Designing a minibinder against a Crp/Fnr family transcriptional regulator

The target is a Crp/Fnr family transcriptional regulator: MEKISVKKGVVLQRKGDINSRVYFVESGLLRSYTIDEKGKEHIYMFGPEGWLVADSCEPNAPCQLFIDAIEDTTINVVSKEDLLKEGPDINALLRRIDTMQTRIIMLMSSNAKERYEHFIKTYPNIIQRVPLKMVASYLGITPEALSRVRHEISQKN

The starting binder is: SDLNPKEQVERLLEKFEESKELFRELKERDDDELVEILYNLFLTIKKATKASMDEIKKNGGEEKGLTEEEYQEFLREAREFKRDLDRYLEEKRQ

A model of the two together, with the target as the first chain:
């Protein structure tokens, strides 16, 4: 396991890379995303402190996700080969699976207010660290809708 | 709280079955963007299940997850589910 520090905006992994690695976030913030044929970014997950960020591809297979740093970030990096020798943390993977599943359910049935509440529950400490447009993209709503929901919630307090 | 290896595999199989149910719902709603997210979720479940079974086999424990027959059935079902996801997404791009 290797500790490295990267500056905001550094791309750690691009779609198609082979031998993609696993990133454990010690401090800072990562995201994983895809880019469609029109150039639009589709965010899959954020990776704040204590989270694992990785592509699910097999070792030696081309990866499917971009991973970049949204802030100056310190990560512990491990190869998928070395992780297989050590045995992966299955409980951590289960938490990641729960997070992804809950997001799908949220996107299926929730209005903008409920989607925002989901974001705060999932990521309690990053709302002010991520550009509003990125949060809106993650939630599948417009930035304008997100702004209205945040305003409405602040008015009721 | 940490799950033991048997509990881990049981939970992963539950998530796999739930993913198949979600796919049926997403197809009815014609929501190909959510199916792409579900595809990534499924790949994570498959990877975790394989890793958990590999760890159980390496340790030689008698209190284990799946029999070999059950594990091969999971792998067959996972390949079929992947084909179904791929077919759906390919159809939507046309």
């Amino acid at each position: 396991m290797e500790k490295i520090s990267v500056k905001k905006g550094v791309v750690l992994q691009r779609k198609g890379d082979i031998n993609s690695r696993v990133y454990f976030v010690e401090s800072g913030l990562l995201r994983s995303y895809t880019i469609d044929e029109k150039g639009k970014e589709h965010i899959y997950m954020f990776g704040p402190e204590g989270w694992l960020v990785a592509d699910s591809c097999e070792p030696n297979a081309p990866c499917q996700l971009f991973i970049d740093a949204i802030e100056d970030t310190t990560i512990n990096v491990v190869s998928k080969e070395d992780l297989l020798k050590e045995g992966p943390d299955i409980n951590a993977l289960l938490r990641r699976i729960d997070t992804m599943q809950t997001r799908i359910i949220m996107l299926m049935s929730s209005n903008a207010k409920e989607r925002y509440e989901h974001f705060i529950k999932t990521y309690p400490n990053i709302i002010q660290r991520v550009p509003l447009k990125m949060v809106a993209s993650y939630l599948g709503i417009t930035p304008e809708a997100l702004s209205r929901v945040r305003h409405e919630i602040s008015q009721k307090n | 709280s940490d799950l033991n290896p048997k509990e881990q595999v049981e939970r992963l199989l539950e998530k796999f079955e739930e993913s198949k149910e979600l796919f049926r719902e997403l197809k009815e709603r014609d929501d190909d963007e959510l199916v792409e997210i579900l595809y990534n979720l499924f790949l994570t479940i498959k990877k975790a299940t394989k890793a958990s079974m590999d760890e159980i086999k390496k340790n030689g424990g008698e209190e284990k997850g799946l029999t070999e027959e059950e594990y091969q059935e999971f792998l067959r079902e996972a390949r079929e589910f992947k084909r179904d996801l791929d077919r759906y997404l390919e159809e939507k791009r046309q």

All structures and outcomes here come from computation, not measurement, and real binding may differ.

How does I37R, in the binder's second helix, bind compared with the starting design?

Prediction: Far more weakly. Isoleucine packs against the target's helical I104. Arginine instead meets target L94 and I97 and forms a salt bridge with D98, with the whole binder repositioned. A charge near target R103 may disfavor the original fit. The start remains the working design.

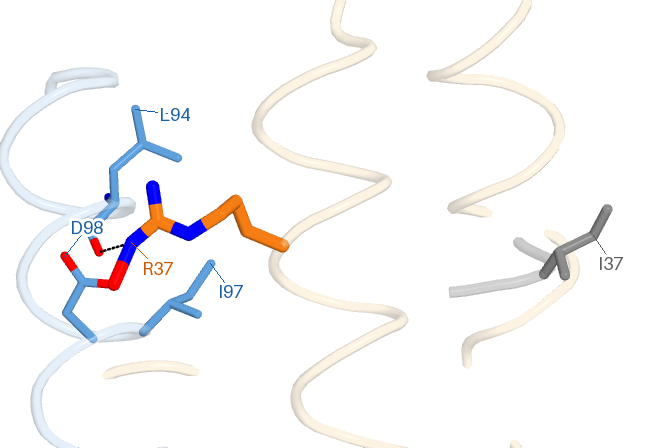
I37R near target L94, I97 and D98, with the earlier binder overlaid; old side chain gray, new orange, target residues blue. Throughout, dashed lines are the polar contacts of just the one model drawn; some don't hold up in repeat predictions, and the text doesn't count them.

Which way does binding move with D2R, in the binder's opening loop, plus S52F in its second helix?

Prediction: It stays about level. Phenylalanine packs against target I90, as serine does, and binder E55 gains contact with target P88. However, arginine only grazes target N91, and binder L3 loses its backbone hydrogen bond there. Gains and losses may cancel, and neither edit is kept.

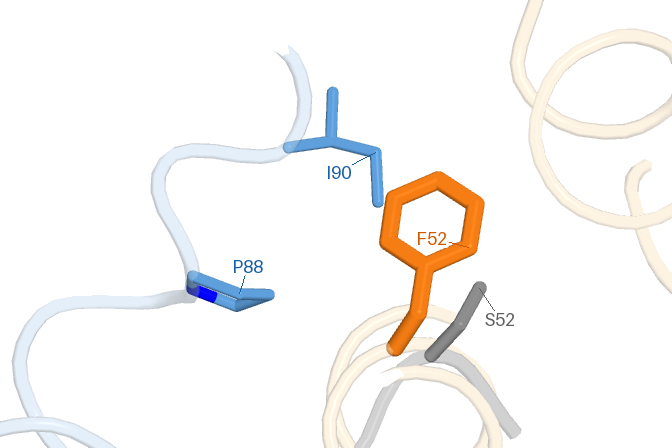
S52F beside target P88 and I90.

Should N40K with E55Q, both in the second helix, count as a downgrade?

Prediction: Yes, a large one. Asparagine rests against Y44 on a target strand, whereas lysine finds no lasting partner and the binder docks differently. Position 55 has no stable contact before or after. That makes lysine the likelier cause, though the pair is not separated. Both are dropped.

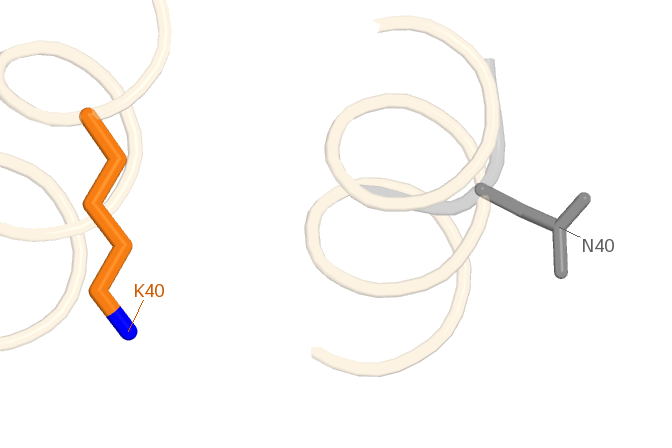
N40K with the earlier binder overlaid and no target residue close enough to draw.

How does a variant with L22W in the first helix and L41Q in the second compare with the working design?

Prediction: It binds about as well. Tryptophan trades leucine's contact with target M108 for Q101, I104 and I105. Glutamine keeps the packing against target I97, M100 and Q101 and hydrogen-bonds to I97's backbone. One edit could be masking the other's cost, and neither is adopted.

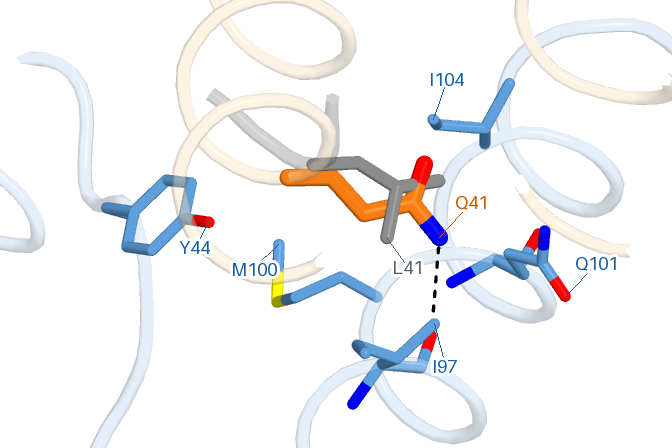
L41Q among target Y44, I97, M100, Q101 and I104.

Where does L43D, in the second helix, take binding?

Prediction: Sharply downward. Leucine only brushes the target's loop residue S56, yet with aspartate the model cannot place the binder reliably. So light a contact does not explain this, though aspartate may weaken the helix or clash with nearby target acids. Leucine stays.

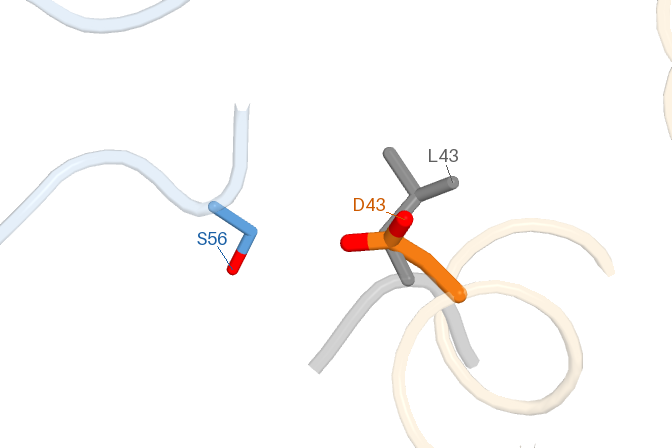
L43D near target S56, with the variant overlaid on the earlier complex.

Is L41K a step down from the working design?

Prediction: Yes, a steep one, with no dependable binding arrangement. Leucine sits against I97, M100 and Q101 on the target helix. Burying a charge on this largely hydrophobic surface is probably too costly, so the edit is discarded.

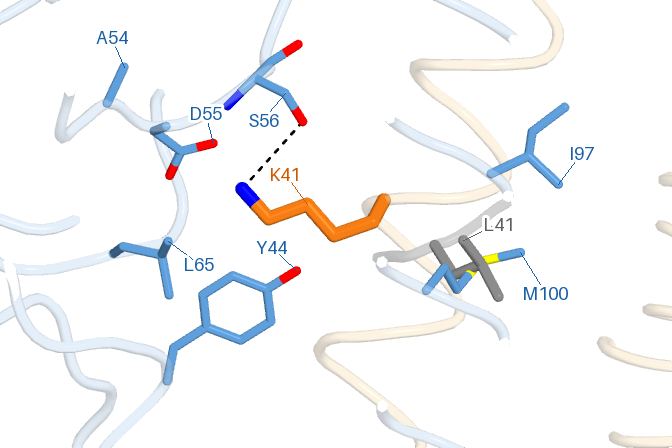
L41K with nearby target residues including Y44, S56, I97 and M100.

How does K47Q, in the second helix, bind relative to the working design?

Prediction: More tightly. Lysine scarcely reaches target S56, while glutamine hydrogen-bonds to its backbone. Loops often leave backbone groups exposed, which suits an amide. The gain comes despite binder R11 losing its salt bridge to target D98. K47Q joins the working design.

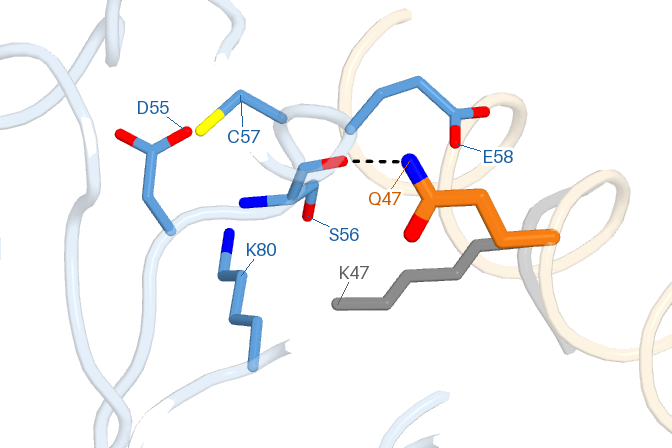
K47Q beside target D55, S56, C57 and E58.

In which direction does K58R, further along that helix, shift binding?

Prediction: Essentially neither. Both side chains are positive and neither holds a contact with the target, so the interface has little reason to change. Lysine is retained.

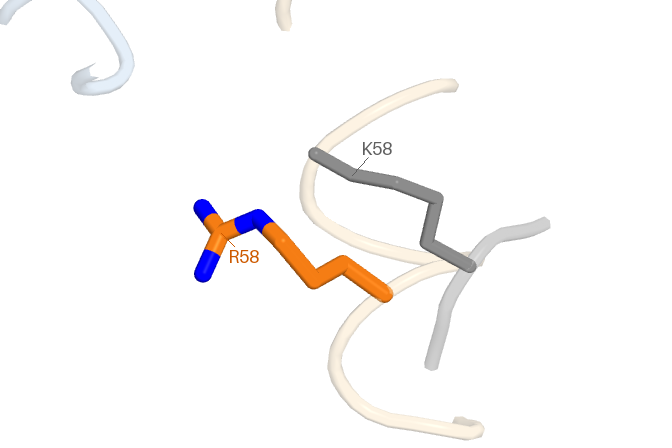
K58R, with no target residue near enough to show.

Would L12Y, in the first helix, be a downgrade?

Prediction: No, roughly a sideways move. Tyrosine keeps leucine's contact with target L94 and extends to I97. Meanwhile binder D2 and L3 let go of target N91, and binder Q8 leaves target L94. The ring's extra reach seems offset by these losses, and it is not kept.

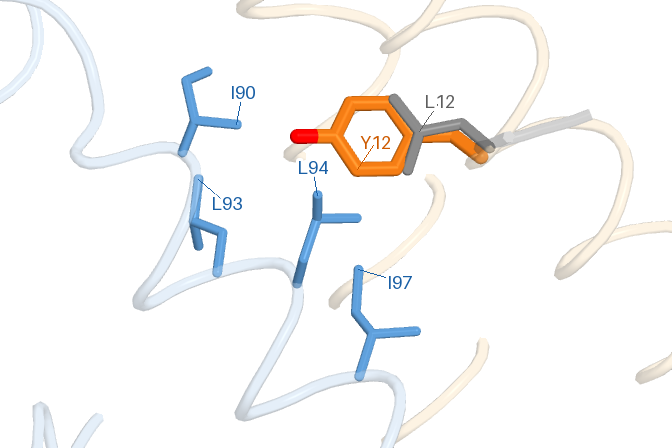
L12Y against target I90, L93, L94 and I97.

How does the N40M variant hold the target compared with the working design?

Prediction: More tightly. Like asparagine, methionine packs against target Y44, but it also reaches L65, and its backbone hydrogen-bonds to target S56. A flexible, uncharged, hydrophobic chain appears to fill this spot better than a short amide or lysine. N40M is carried forward.

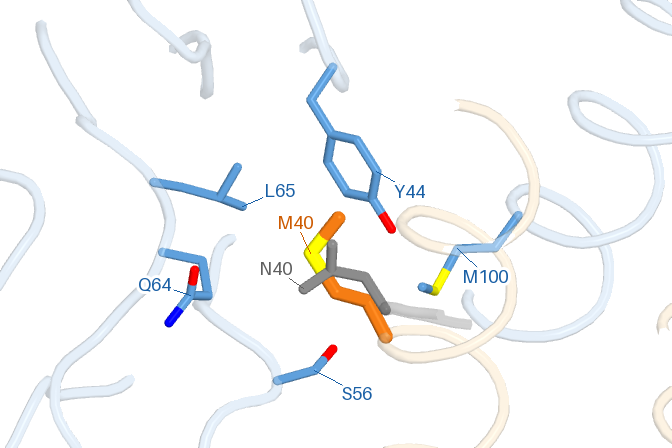
N40M among target Y44, S56, L65 and M100.

Which way does binding go with L34W, early in the second helix?

Prediction: Downward. Leucine lies against target L107 and M108. Tryptophan keeps L107 but exchanges M108 for R103, while binder L22 loses its packing on M108 and binder R29 its hydrogen bond there. New salt bridges elsewhere do not compensate. The bulky ring probably disturbs the fit around M108, so leucine stays.

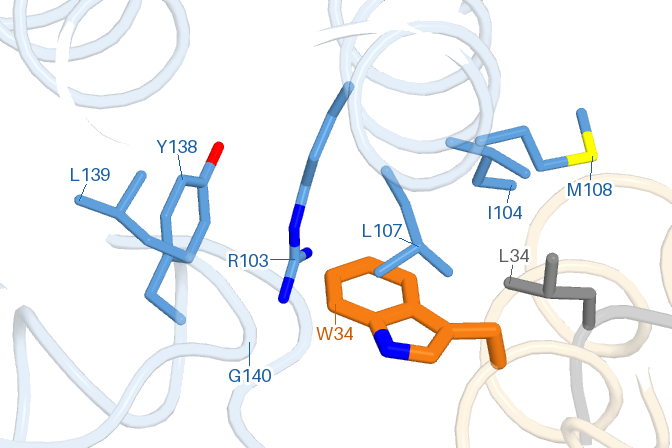
L34W near target R103, I104, L107 and M108.

Should K46R, in the second helix, be considered a downgrade?

Prediction: Yes. Lysine forms a salt bridge with E58 in the target loop, but arginine makes no lasting contact. Binder M40, L43 and Q47 also lose interactions with target S56. Side-chain shape apparently matters here as well as charge, and the edit is dropped.

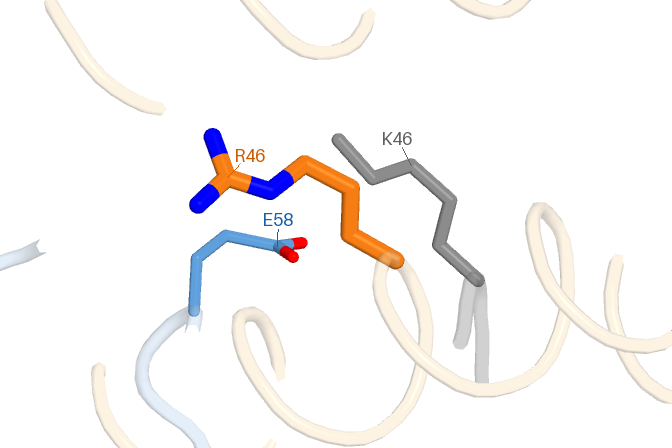
K46R near target E58.

How does L41Y bind beside the working design?

Prediction: More weakly. Tyrosine keeps leucine's contacts with target I97, M100 and Q101 and adds a hydrogen bond to Q101. The contacts alone do not account for the decline, though a rigid ring may fit less comfortably. Leucine remains.

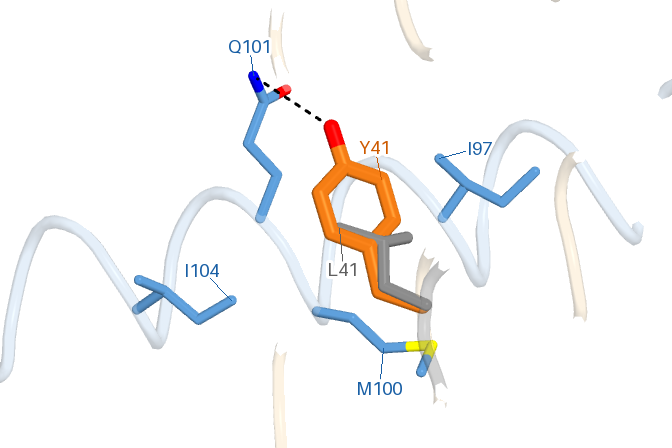
L41Y against target I97, M100, Q101 and I104.

Where does binding move with I37E and S52A together?

Prediction: Upward. Glutamate preserves isoleucine's packing against target Y44 and I104 and adds a salt bridge to R103. Alanine contacts target I90 as serine does, and generally favors helices. Binder L41 also gains target I104, and binder T44 gains target M100. Charge pairing with R103 would fit arginine's poor showing at position 37, but the credit cannot be divided. Both edits enter the working design.

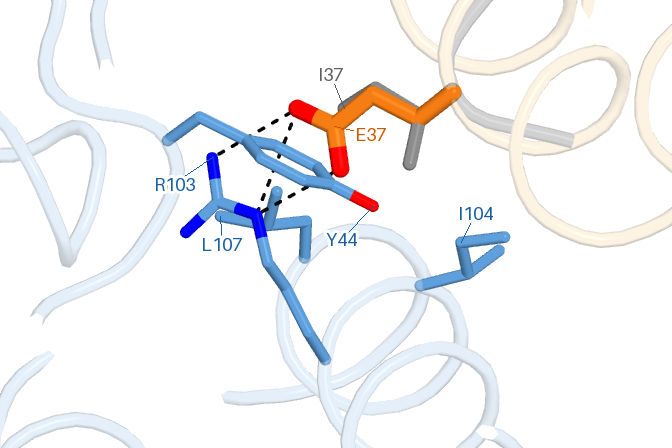
I37E beside target Y44, R103, I104 and L107.

Is L41Q with Q47L a downgrade from the working design?

Prediction: Yes. Glutamine at 41 loses target I104, and binder T44 loses target M100. Leucine at 47 packs against target L84, but its side chain cannot make the hydrogen bond to S56's backbone. Either change could be responsible, especially as L41Q is neutral alongside L22W. Neither is kept.

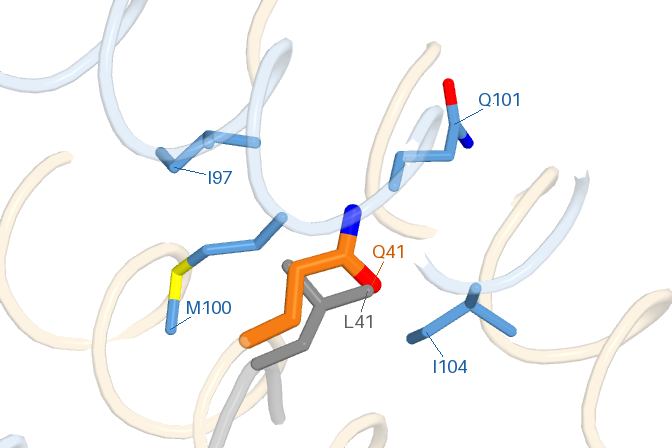
L41Q near target I97, M100, Q101 and I104.

The best design overall carries I37E, N40M, K47Q and S52A and is predicted to bind far better than the start: SDLNPKEQVERLLEKFEESKELFRELKERDDDELVEELYMLFLTIKQATKAAMDEIKKNGGEEKGLTEEEYQEFLREAREFKRDLDRYLEEKRQ

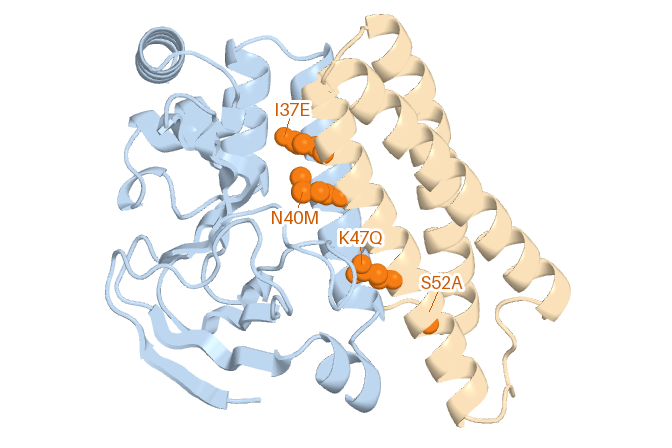
The final complex, with the target pale blue, the binder pale orange and the changed side chains as orange spheres.

What does this target want from a binder? The predictions favor hydrophobic side chains along its helix from I90 to M108, supplied by binder L12, L22, L26, L34, L38, L41, I45 and A48. Polar residues border that surface: binder K15 pairs with target D98, K15 and E18 hydrogen-bond to target Q101, and R29 to the backbone of target M108. Glutamate at 37, facing target R103, is favored together with alanine at 52.

Toward the target's strand and loops, the predictions favor methionine at 40 against Y44 and L65, glutamine at 47 and threonine at 44 for hydrogen bonds to S56, and lysine at 46 for E58. They argue against positive charge at 37 and 41, and probably at 40, as well as aspartate at 43 and arginine at 46. Aromatic rings bring no predicted gain in the variants tried at 12, 22 and 52, and fare worse than leucine at 34 and 41.